# Nanobody mutations against a cyclic nucleotide-binding domain protein

The target is a cyclic nucleotide-binding domain-containing protein from Burkholderiales. The binding site spans several strands and loops, where small residues leave the backbone accessible among hydrophobic and polar side chains.

Target sequence: MSSSIQDLCRAVAQNTSYDAFVPAFNAQQWETFAGYLQPYDLNAGQVLIDQGANDRTLFFIERGALSVHLIGSQGQMRLAILNPGSVVGEGSFFSRLPRSANVVATGAARVWRLTAIRFAEMSNRQPALALELTMALGAVIAKRMVNKPKRVAVT

Starting nanobody: QLQLVETGGGLVKPGGSLRLSCVVSGFTEDDALMAWVRQAPGKELEWVSSIWNLDGFSYYEDSVKGRFTISTDNAKNTLYLQMSSLKPEDTAVYYCARYEFGKKLKSYWGQGTQVTVSS

Folding the sequences together gives this model.
Amino acid sequence: MSSSIQDLCRAVAQNTSYDAFVPAFNAQQWETFAGYLQPYDLNAGQVLIDQGANDRTLFFIERGALSVHLIGSQGQMRLAILNPGSVVGEGSFFSRLPRSANVVATGAARVWRLTAIRFAEMSNRQPALALELTMALGAVIAKRMVNKPKRVAVT
Amino acid sequence: QLQLVETGGGLVKPGGSLRLSCVVSGFTEDDALMAWVRQAPGKELEWVSSIWNLDGFSYYEDSVKGRFTISTDNAKNTLYLQMSSLKPEDTAVYYCARYEFGKKLKSYWGQGTQVTVSS
């Protein structure tokens, strides 16, 4: 099968944003993690996350940029731009509340999808891996909570 | 009724330049993501560049970065693609696309304009 998880790993390693997703994974852990993920290509203008939806899927950006928008009565406001190596959807993944914003692809993009069901499976079979992932996600959330001047938002 | 009309395509030699235009009419949403997407003979559609029409944030596919520039003129409701240092592999039909984000995504496409880069 394709070695495309290496492209995600590279994107994560190269991401220098304030809210970067920085899991403490060795090479074997990346390969194990890949088994729980599904790659998914996006077209420009495609909506990845709909504000108000109740799904709890996480996405990890391999390539391309996504734009985060809050939809209100007077239109939309762009909250953040997410670059390769970033995680998307962490807010609802943990809180179980409806999605708080739209997330749209600004061009061709590729993401890796982790469903709540697959995360539960990983937590059961690979608890150390799930803990490392959860700690890295917690760091992202913490940074996004305090970060308005740094152009990041909990998604 | 929203319409997108592309112009500016043609035959050009390698290393040459072209500017594509896309005139937009009939829209009711002011804020949109505009894009250029191309299709070479026998190939799938390939995204080229996008721009948010109101604030000008723009994005480029890697192979065109530094050679192509996307822009808008909102007074004329026109999207542009300035293409420089053209290569034979840039030969394609170039489509203008507009994405409007409200309660549901709406997408609109033009008819395309042919760009041919050939000796």
């Amino acid at each position: 099968m394709s070695s495309s998880i290496q492209d995600l790993c590279r994107a994560v390693a190269q991401n220098t944003s304030y809210d970067a997703f920085v899991p403490a994974f060795n090479a074997q852990q990346w390969e194990t993690f890949a088994g729980y993920l599904q790659p998914y290509d996006l077209n420009a203008g495609q909506v990845l996350i709909d504000q108000g939806a109740n799904d709890r899927t996480l996405f990890f950006i391999e390539r391309g940029a996504l734009s985060v928008h809050l939809i209100g009565s007077q239109g939309q406001m762009r909250l953040a731009i997410l670059n390769p190596g970033s995680v998307v959807g962490e807010g609802s993944f943990f809180s179980r509340l409806p999605r708080s914003a739209n997330v749209v692809a600004t061009g061709a993009a590729r993401v890796w999808r982790l469903t709540a069901i697959r995360f539960a499976e990983m937590s059961n079979r690979q608890p150390a891996l799930a803990l490392e992932l959860t700690m890295a996600l917690g760091a992202v959330i913490a940074k996004r909570m305090v970060n308005k001047p740094k152009r990041v938002a909990v998604t | 009724q929203l319409q997108l009309v592309e112009t500016g395509g043609g035959l050009v030699k390698p290393g040459g330049s072209l500017r594509l235009s896309c005139v937009v009419s009939g829209f009711t949403e002011d804020d949109a993501l505009m894009a250029w997407v191309r299709q070479a003979p026998g190939k799938e559609l390939e995204w080229v560049s996008s721009i948010w029409n109101l604030d000008g944030f723009s994005y480029y596919e890697d192979s065109v970065k530094g050679r192509f520039t996307i822009s808008t003129d909102n007074a004329k409701n026109t999207l542009y693609l300035q293409m420089s240092s053209l290569k034979p592999e840039d030969t394609a039909v170039y489509y203008c696309a507009r994405y409007e984000f409200g309660k549901k995504l709406k997408s609109y496409w033009g008819q395309g304009t042919q760009v041919t880069v050939s000796s």

All structures and binding changes here are computed rather than measured, reflecting how a model rates each variant's predicted interface. Numbering is sequential along each chain and follows no antibody scheme. Each round mutates the current lead, initially the starting nanobody.

## Round 1: Y99M

What happens when methionine replaces the binder's Tyr99 in CDR3?

Prediction: Y99M is strongly damaging. Tyr99 rests against target Ala44 and Gly45 and hydrogen-bonds to the Ala44 backbone, whereas the variant cannot be placed reliably. Flexible methionine probably substitutes poorly for a flat ring with a hydroxyl.

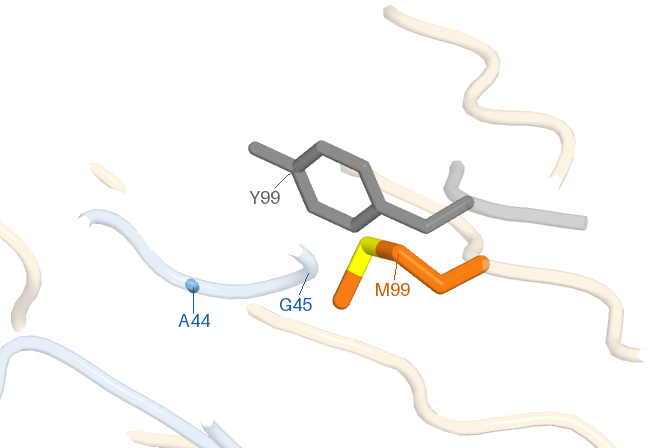
Y99M beside target Ala44 and Gly45, with the old side chain gray, the new one orange and target residues blue. In every panel, a dashed line is a polar contact in that particular model; the text follows the consensus of the predictions, so the two can differ.

## Round 2: Y59G

How does glycine fare in place of the binder's Tyr59 in CDR2?

Prediction: Y59G does severe damage. The tyrosine covers target Ala65 and Thr106, and without it no dependable complex emerges. Glycine removes that packing surface and may also loosen the binder's backbone.

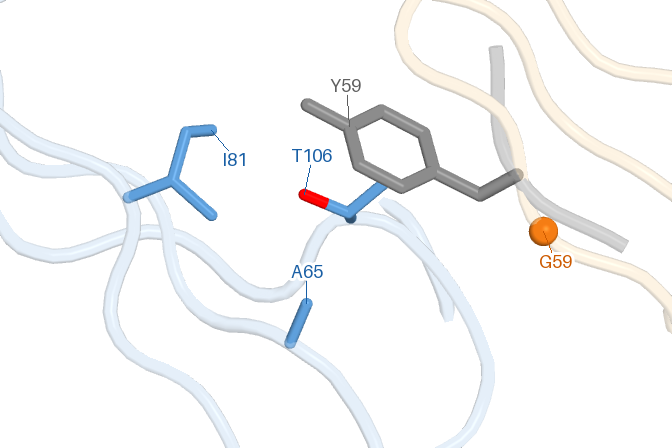
Y59G with target Ala65, Ile81 and Thr106.

## Round 3: F101Y

What does adding a hydroxyl to the binder's Phe101 in CDR3 do?

Prediction: F101Y is highly advantageous and becomes the current lead. Tyrosine keeps the ring's contacts with target Gly45, Val47 and Val104, reaches Gln76, and hydrogen-bonds to the Gly45 backbone. The gain likely comes from pairing with an exposed backbone group while preserving hydrophobic packing.

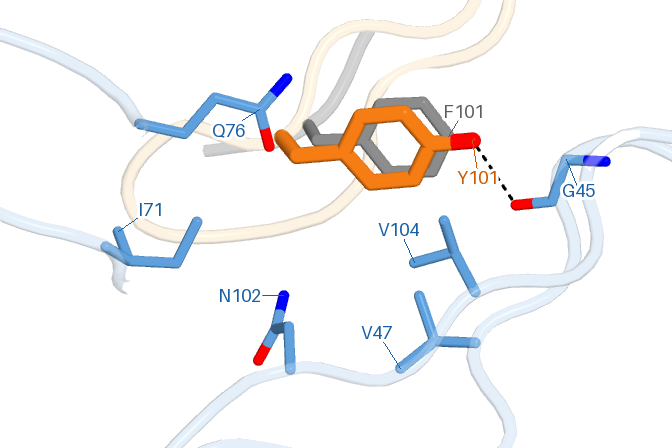
F101Y among target Gly45, Val47, Gln76 and Val104.

## Round 4: L105P

What follows when the binder's Leu105 in CDR3 becomes proline?

Prediction: L105P is tolerated, with essentially no change, so the current lead keeps leucine. Both residues touch target Val47, suggesting that either nonpolar side chain serves. Elsewhere, target Gln76 gains a hydrogen bond with binder Asp31 and loses contact with binder Tyr101.

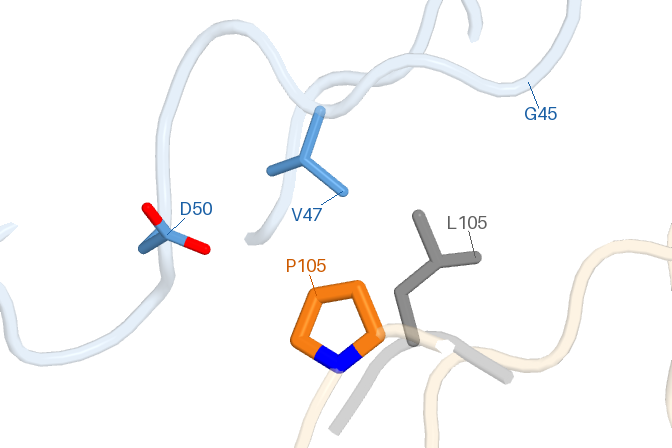
L105P near target Gly45, Val47 and Asp50.

## Round 5: Y99N

How does asparagine compare with the binder's Tyr99?

Prediction: Y99N is very damaging. Asparagine still meets target Gly45 but loses both the packing and the hydrogen bond at Ala44, probably because it is too short. Binder Trp52, Tyr101 and Leu105 also lose contact with target Ser67, Gln76 and Val47, respectively, although binder Asp31 gains a hydrogen bond to Gln76.

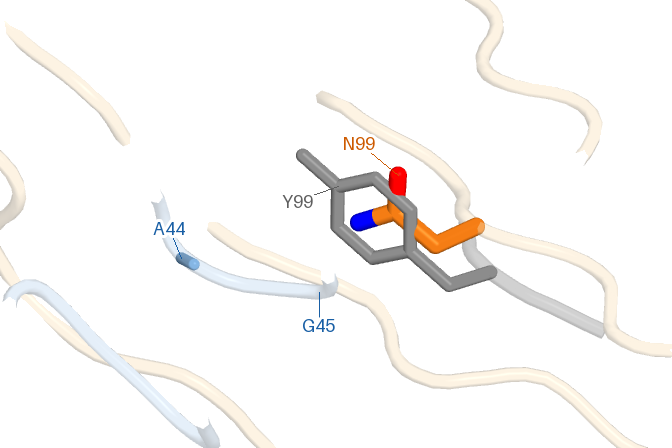
Y99N beside target Ala44 and Gly45.

## Round 6: W52T

What is the effect of exchanging the binder's Trp52 in CDR2 for threonine?

Prediction: Heavy damage follows W52T. Tryptophan spreads across target Ser67, His69, Val104 and Thr106, while the variant has no convincing placement. A small, branched side chain presumably cannot span this patch.

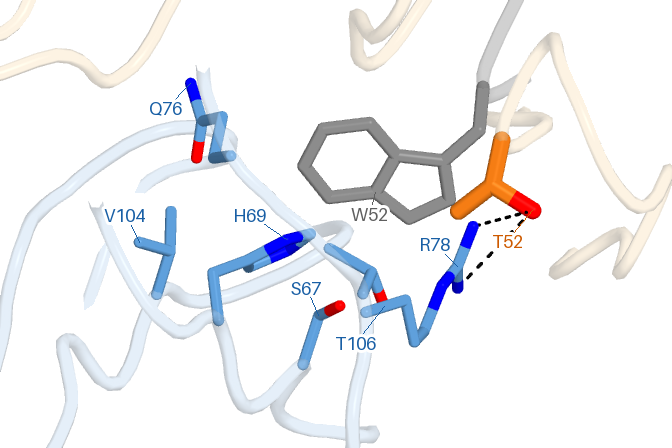
W52T with target Ser67, His69, Val104 and Thr106.

## Round 7: N53T

What happens when threonine replaces the binder's Asn53 in CDR2?

Prediction: N53T is advantageous and joins F101Y in the current lead. Neither residue touches the target consistently, though binder Asp31 shifts from packing against target Gln76 to hydrogen-bonding with it. That bond also appears in rounds 4 and 5 without an improvement, so the contacts do not explain the gain.

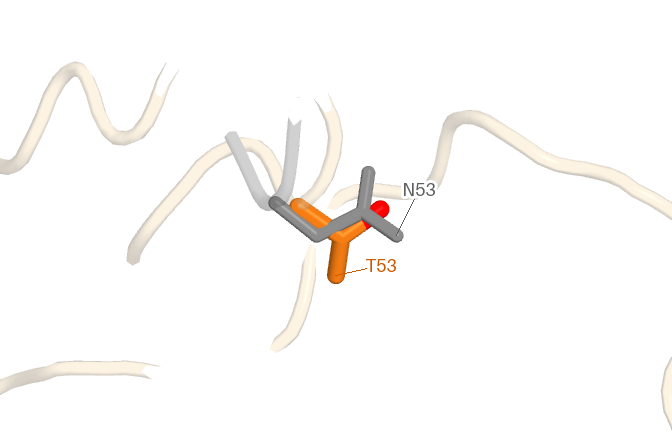
N53T, with no target residue near enough to be drawn.

## Round 8: W52F

How does phenylalanine fare in place of the binder's Trp52?

Prediction: W52F is severely damaging. In the current lead, tryptophan lies against target His69, Val104 and Thr106, but with phenylalanine the binding arrangement becomes uncertain. Aromatic character alone appears insufficient.

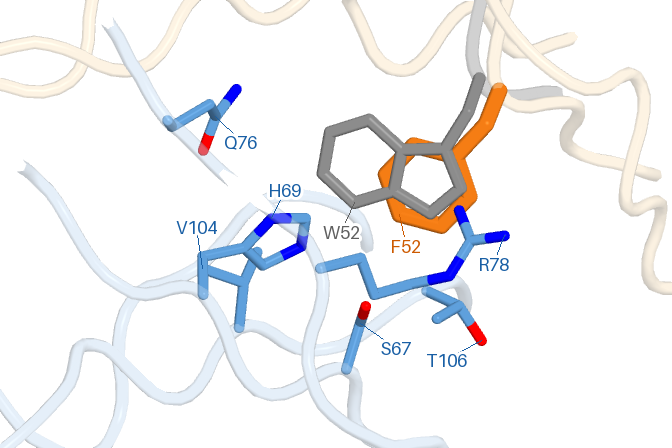
W52F near target His69, Val104 and Thr106.

## Round 9: W52H

What about histidine at the same binder position?

Prediction: The damage from W52H is large. Tryptophan's packing against target His69, Val104 and Thr106 gives way to an unreliable complex. Histidine offers a ring nitrogen for hydrogen bonding, but probably too little hydrophobic surface.

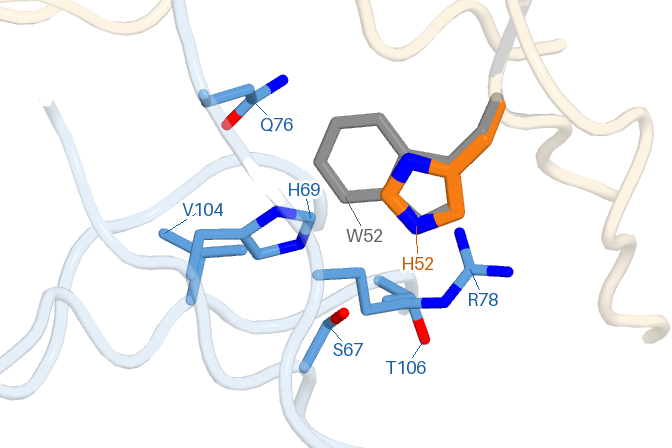
W52H overlaid on the current lead's pose, with target His69, Val104 and Thr106.

## Round 10: W52I

What changes when the binder's Trp52 becomes isoleucine?

Prediction: W52I is highly damaging. No trustworthy arrangement replaces the contacts with target His69, Val104 and Thr106. Isoleucine is hydrophobic but compact and branched, which suggests that tryptophan's breadth and flatness matter.

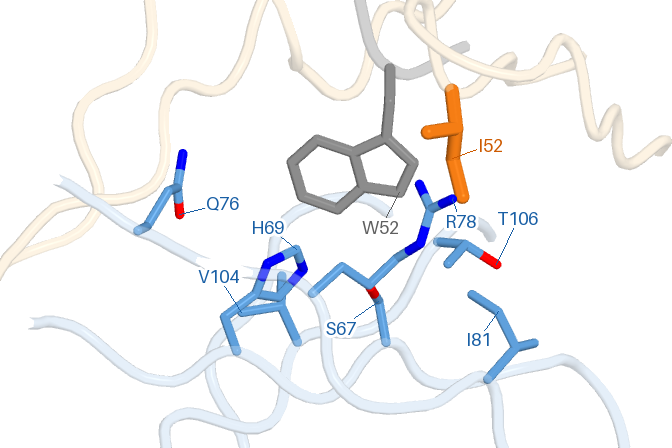
W52I among target His69, Ile81, Val104 and Thr106.

## Round 11: S50T

What does an extra methyl group on the binder's Ser50 in CDR2 do?

Prediction: S50T is strongly damaging, although both residues hydrogen-bond to the backbone of target Thr106. The binder's framework Trp47 loses target Gly107 and Ala108, while binder Tyr59 trades target Ala65 for Gly107. The methyl may crowd a tight junction and displace these aromatic neighbours.

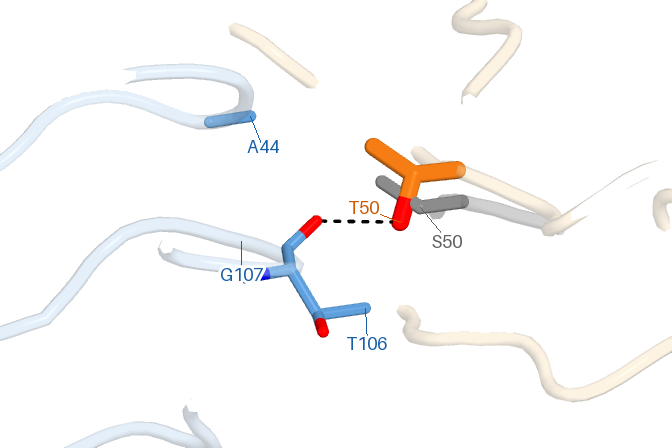
S50T beside target Ala44, Thr106 and Gly107.

## Round 12: Y99Q

How does glutamine compare with the binder's Tyr99?

Prediction: Y99Q causes major damage. Tyrosine contacts target Ala44 and Gly45 and bonds to the Ala44 backbone, whereas the variant's position is unresolved. Glutamine reaches farther than asparagine and can donate hydrogen bonds, but apparently cannot stand in for the ring.

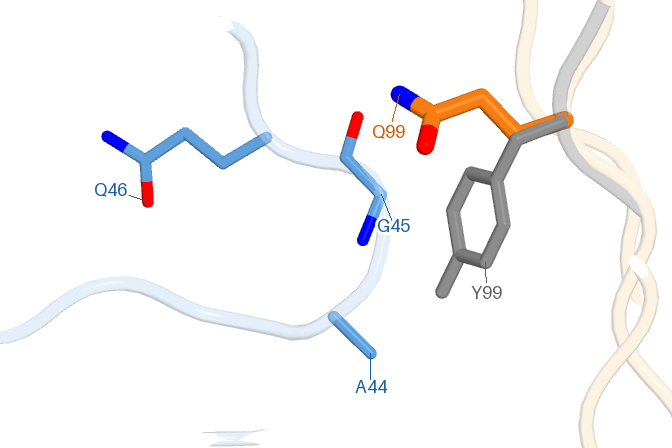
Y99Q overlaid on the current lead's pose, with target Ala44, Gly45 and Gln46.

## Round 13: G102D

What happens when aspartate replaces the binder's Gly102 in CDR3?

Prediction: G102D is very damaging. Glycine only grazes target Ile71, and the aspartate variant cannot be positioned with confidence. Shedding water from a charged group beside that hydrophobic residue may be costly.

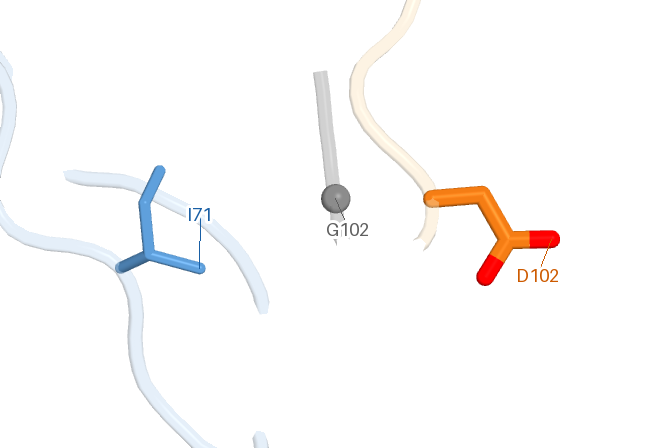
G102D near target Ile71.

## Round 14: Y99E

What is the effect of glutamate in place of the binder's Tyr99?

Prediction: Severe damage results from Y99E. The tyrosine's fit against target Ala44 and Gly45 is replaced by no credible complex. Charged glutamate lacks the ring and cannot donate a hydrogen bond to a backbone carbonyl, so it likely suits this surface poorly.

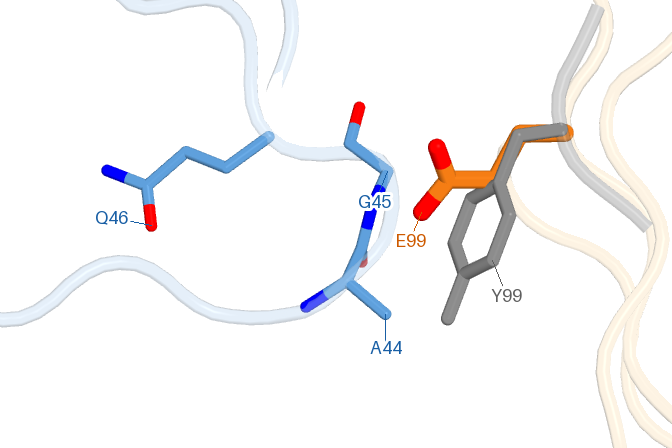
Y99E overlaid on the current lead's pose, with target Ala44, Gly45 and Gln46.

## Round 15: G102V

How does valine fare in place of the binder's Gly102?

Prediction: G102V is advantageous and enters the current lead. Where glycine merely brushes target Ile71, valine nestles against Gly75 and Gln76, plausibly filling space without aspartate's charge. Binder Asp31, Ser50 and Trp52 also gain packing against target Gln76, Thr106 and Arg78, respectively, while binder Tyr59 loses its Thr106 contact.

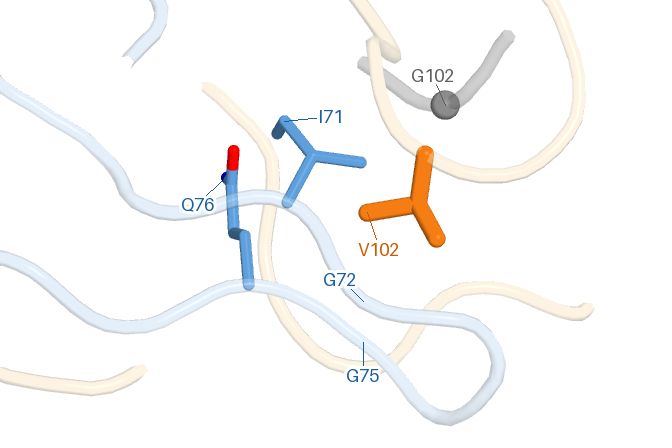
G102V among target Ile71, Gly72, Gly75 and Gln76.

## Round 16: W52Y

What follows when the binder's Trp52 becomes tyrosine?

Prediction: W52Y is strongly damaging. Tryptophan now covers target Ser67, His69, Arg78 and Val104 and hydrogen-bonds to Thr106, while the variant yields no reliable placement. Tyrosine's smaller ring and differently positioned donor probably cannot reproduce that fit.

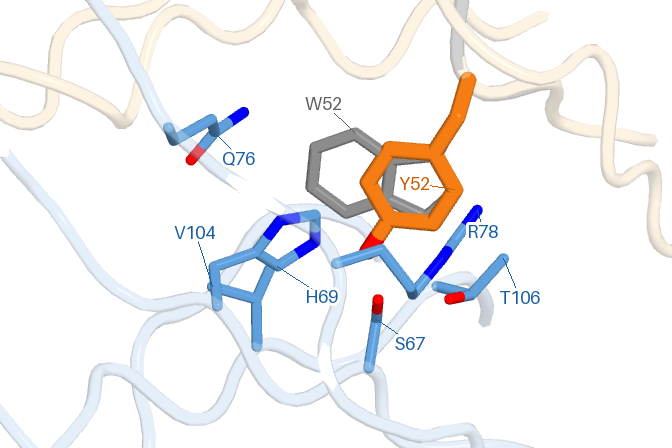
W52Y overlaid on the current lead's pose, with target Ser67, His69, Arg78, Val104 and Thr106.

## Which design comes out best?

F101Y+N53T+G102V is the overall best, and is predicted to be highly advantageous relative to the starting nanobody.

Final sequence: QLQLVETGGGLVKPGGSLRLSCVVSGFTEDDALMAWVRQAPGKELEWVSSIWTLDGFSYYEDSVKGRFTISTDNAKNTLYLQMSSLKPEDTAVYYCARYEYVKKLKSYWGQGTQVTVSS

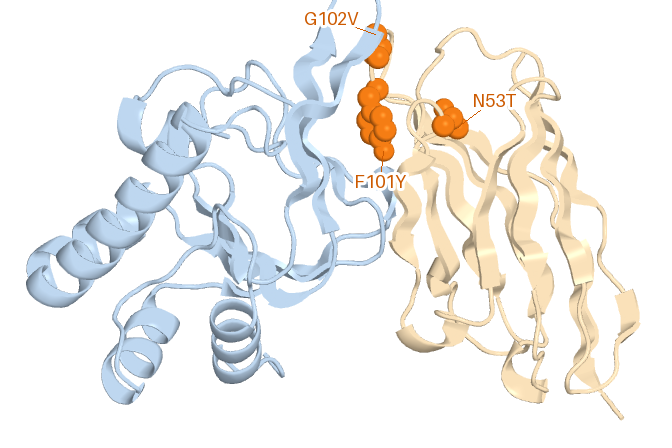
The final complex, with the target pale blue, the binder pale orange and the side chains of F101Y+N53T+G102V as orange spheres.

## What does this target want from a binder?

The predictions favor broad aromatic side chains laid over the target's small residues and exposed backbone. Binder Trp52 spans the patch around target His69 and Val104, binder Tyr99 covers Ala44 and Gly45, and binder Tyr59 covers Gly64 and Ala65. Tyr99's hydrogen bond is absent from the final model, so its ring may be the more important feature.

They also favor tyrosine at binder position 101 to bond with the target's Gly45 backbone, valine at 102 for nonpolar packing, and serine at 50 to fit against target Thr106. Threonine at 53 helps for unclear reasons, and 105 accepts leucine or proline. Binder Asp31 bonds to target Gln76, binder Asp55 forms a salt bridge with target Arg78, and binder Leu33, Trp47 and Phe57 add packing, though no round tests these positions.

To preserve predicted binding, avoid replacing Trp52 even with another aromatic, removing the rings at 59 or 99, adding a branch at 50, or placing a negative charge at 99 or 102.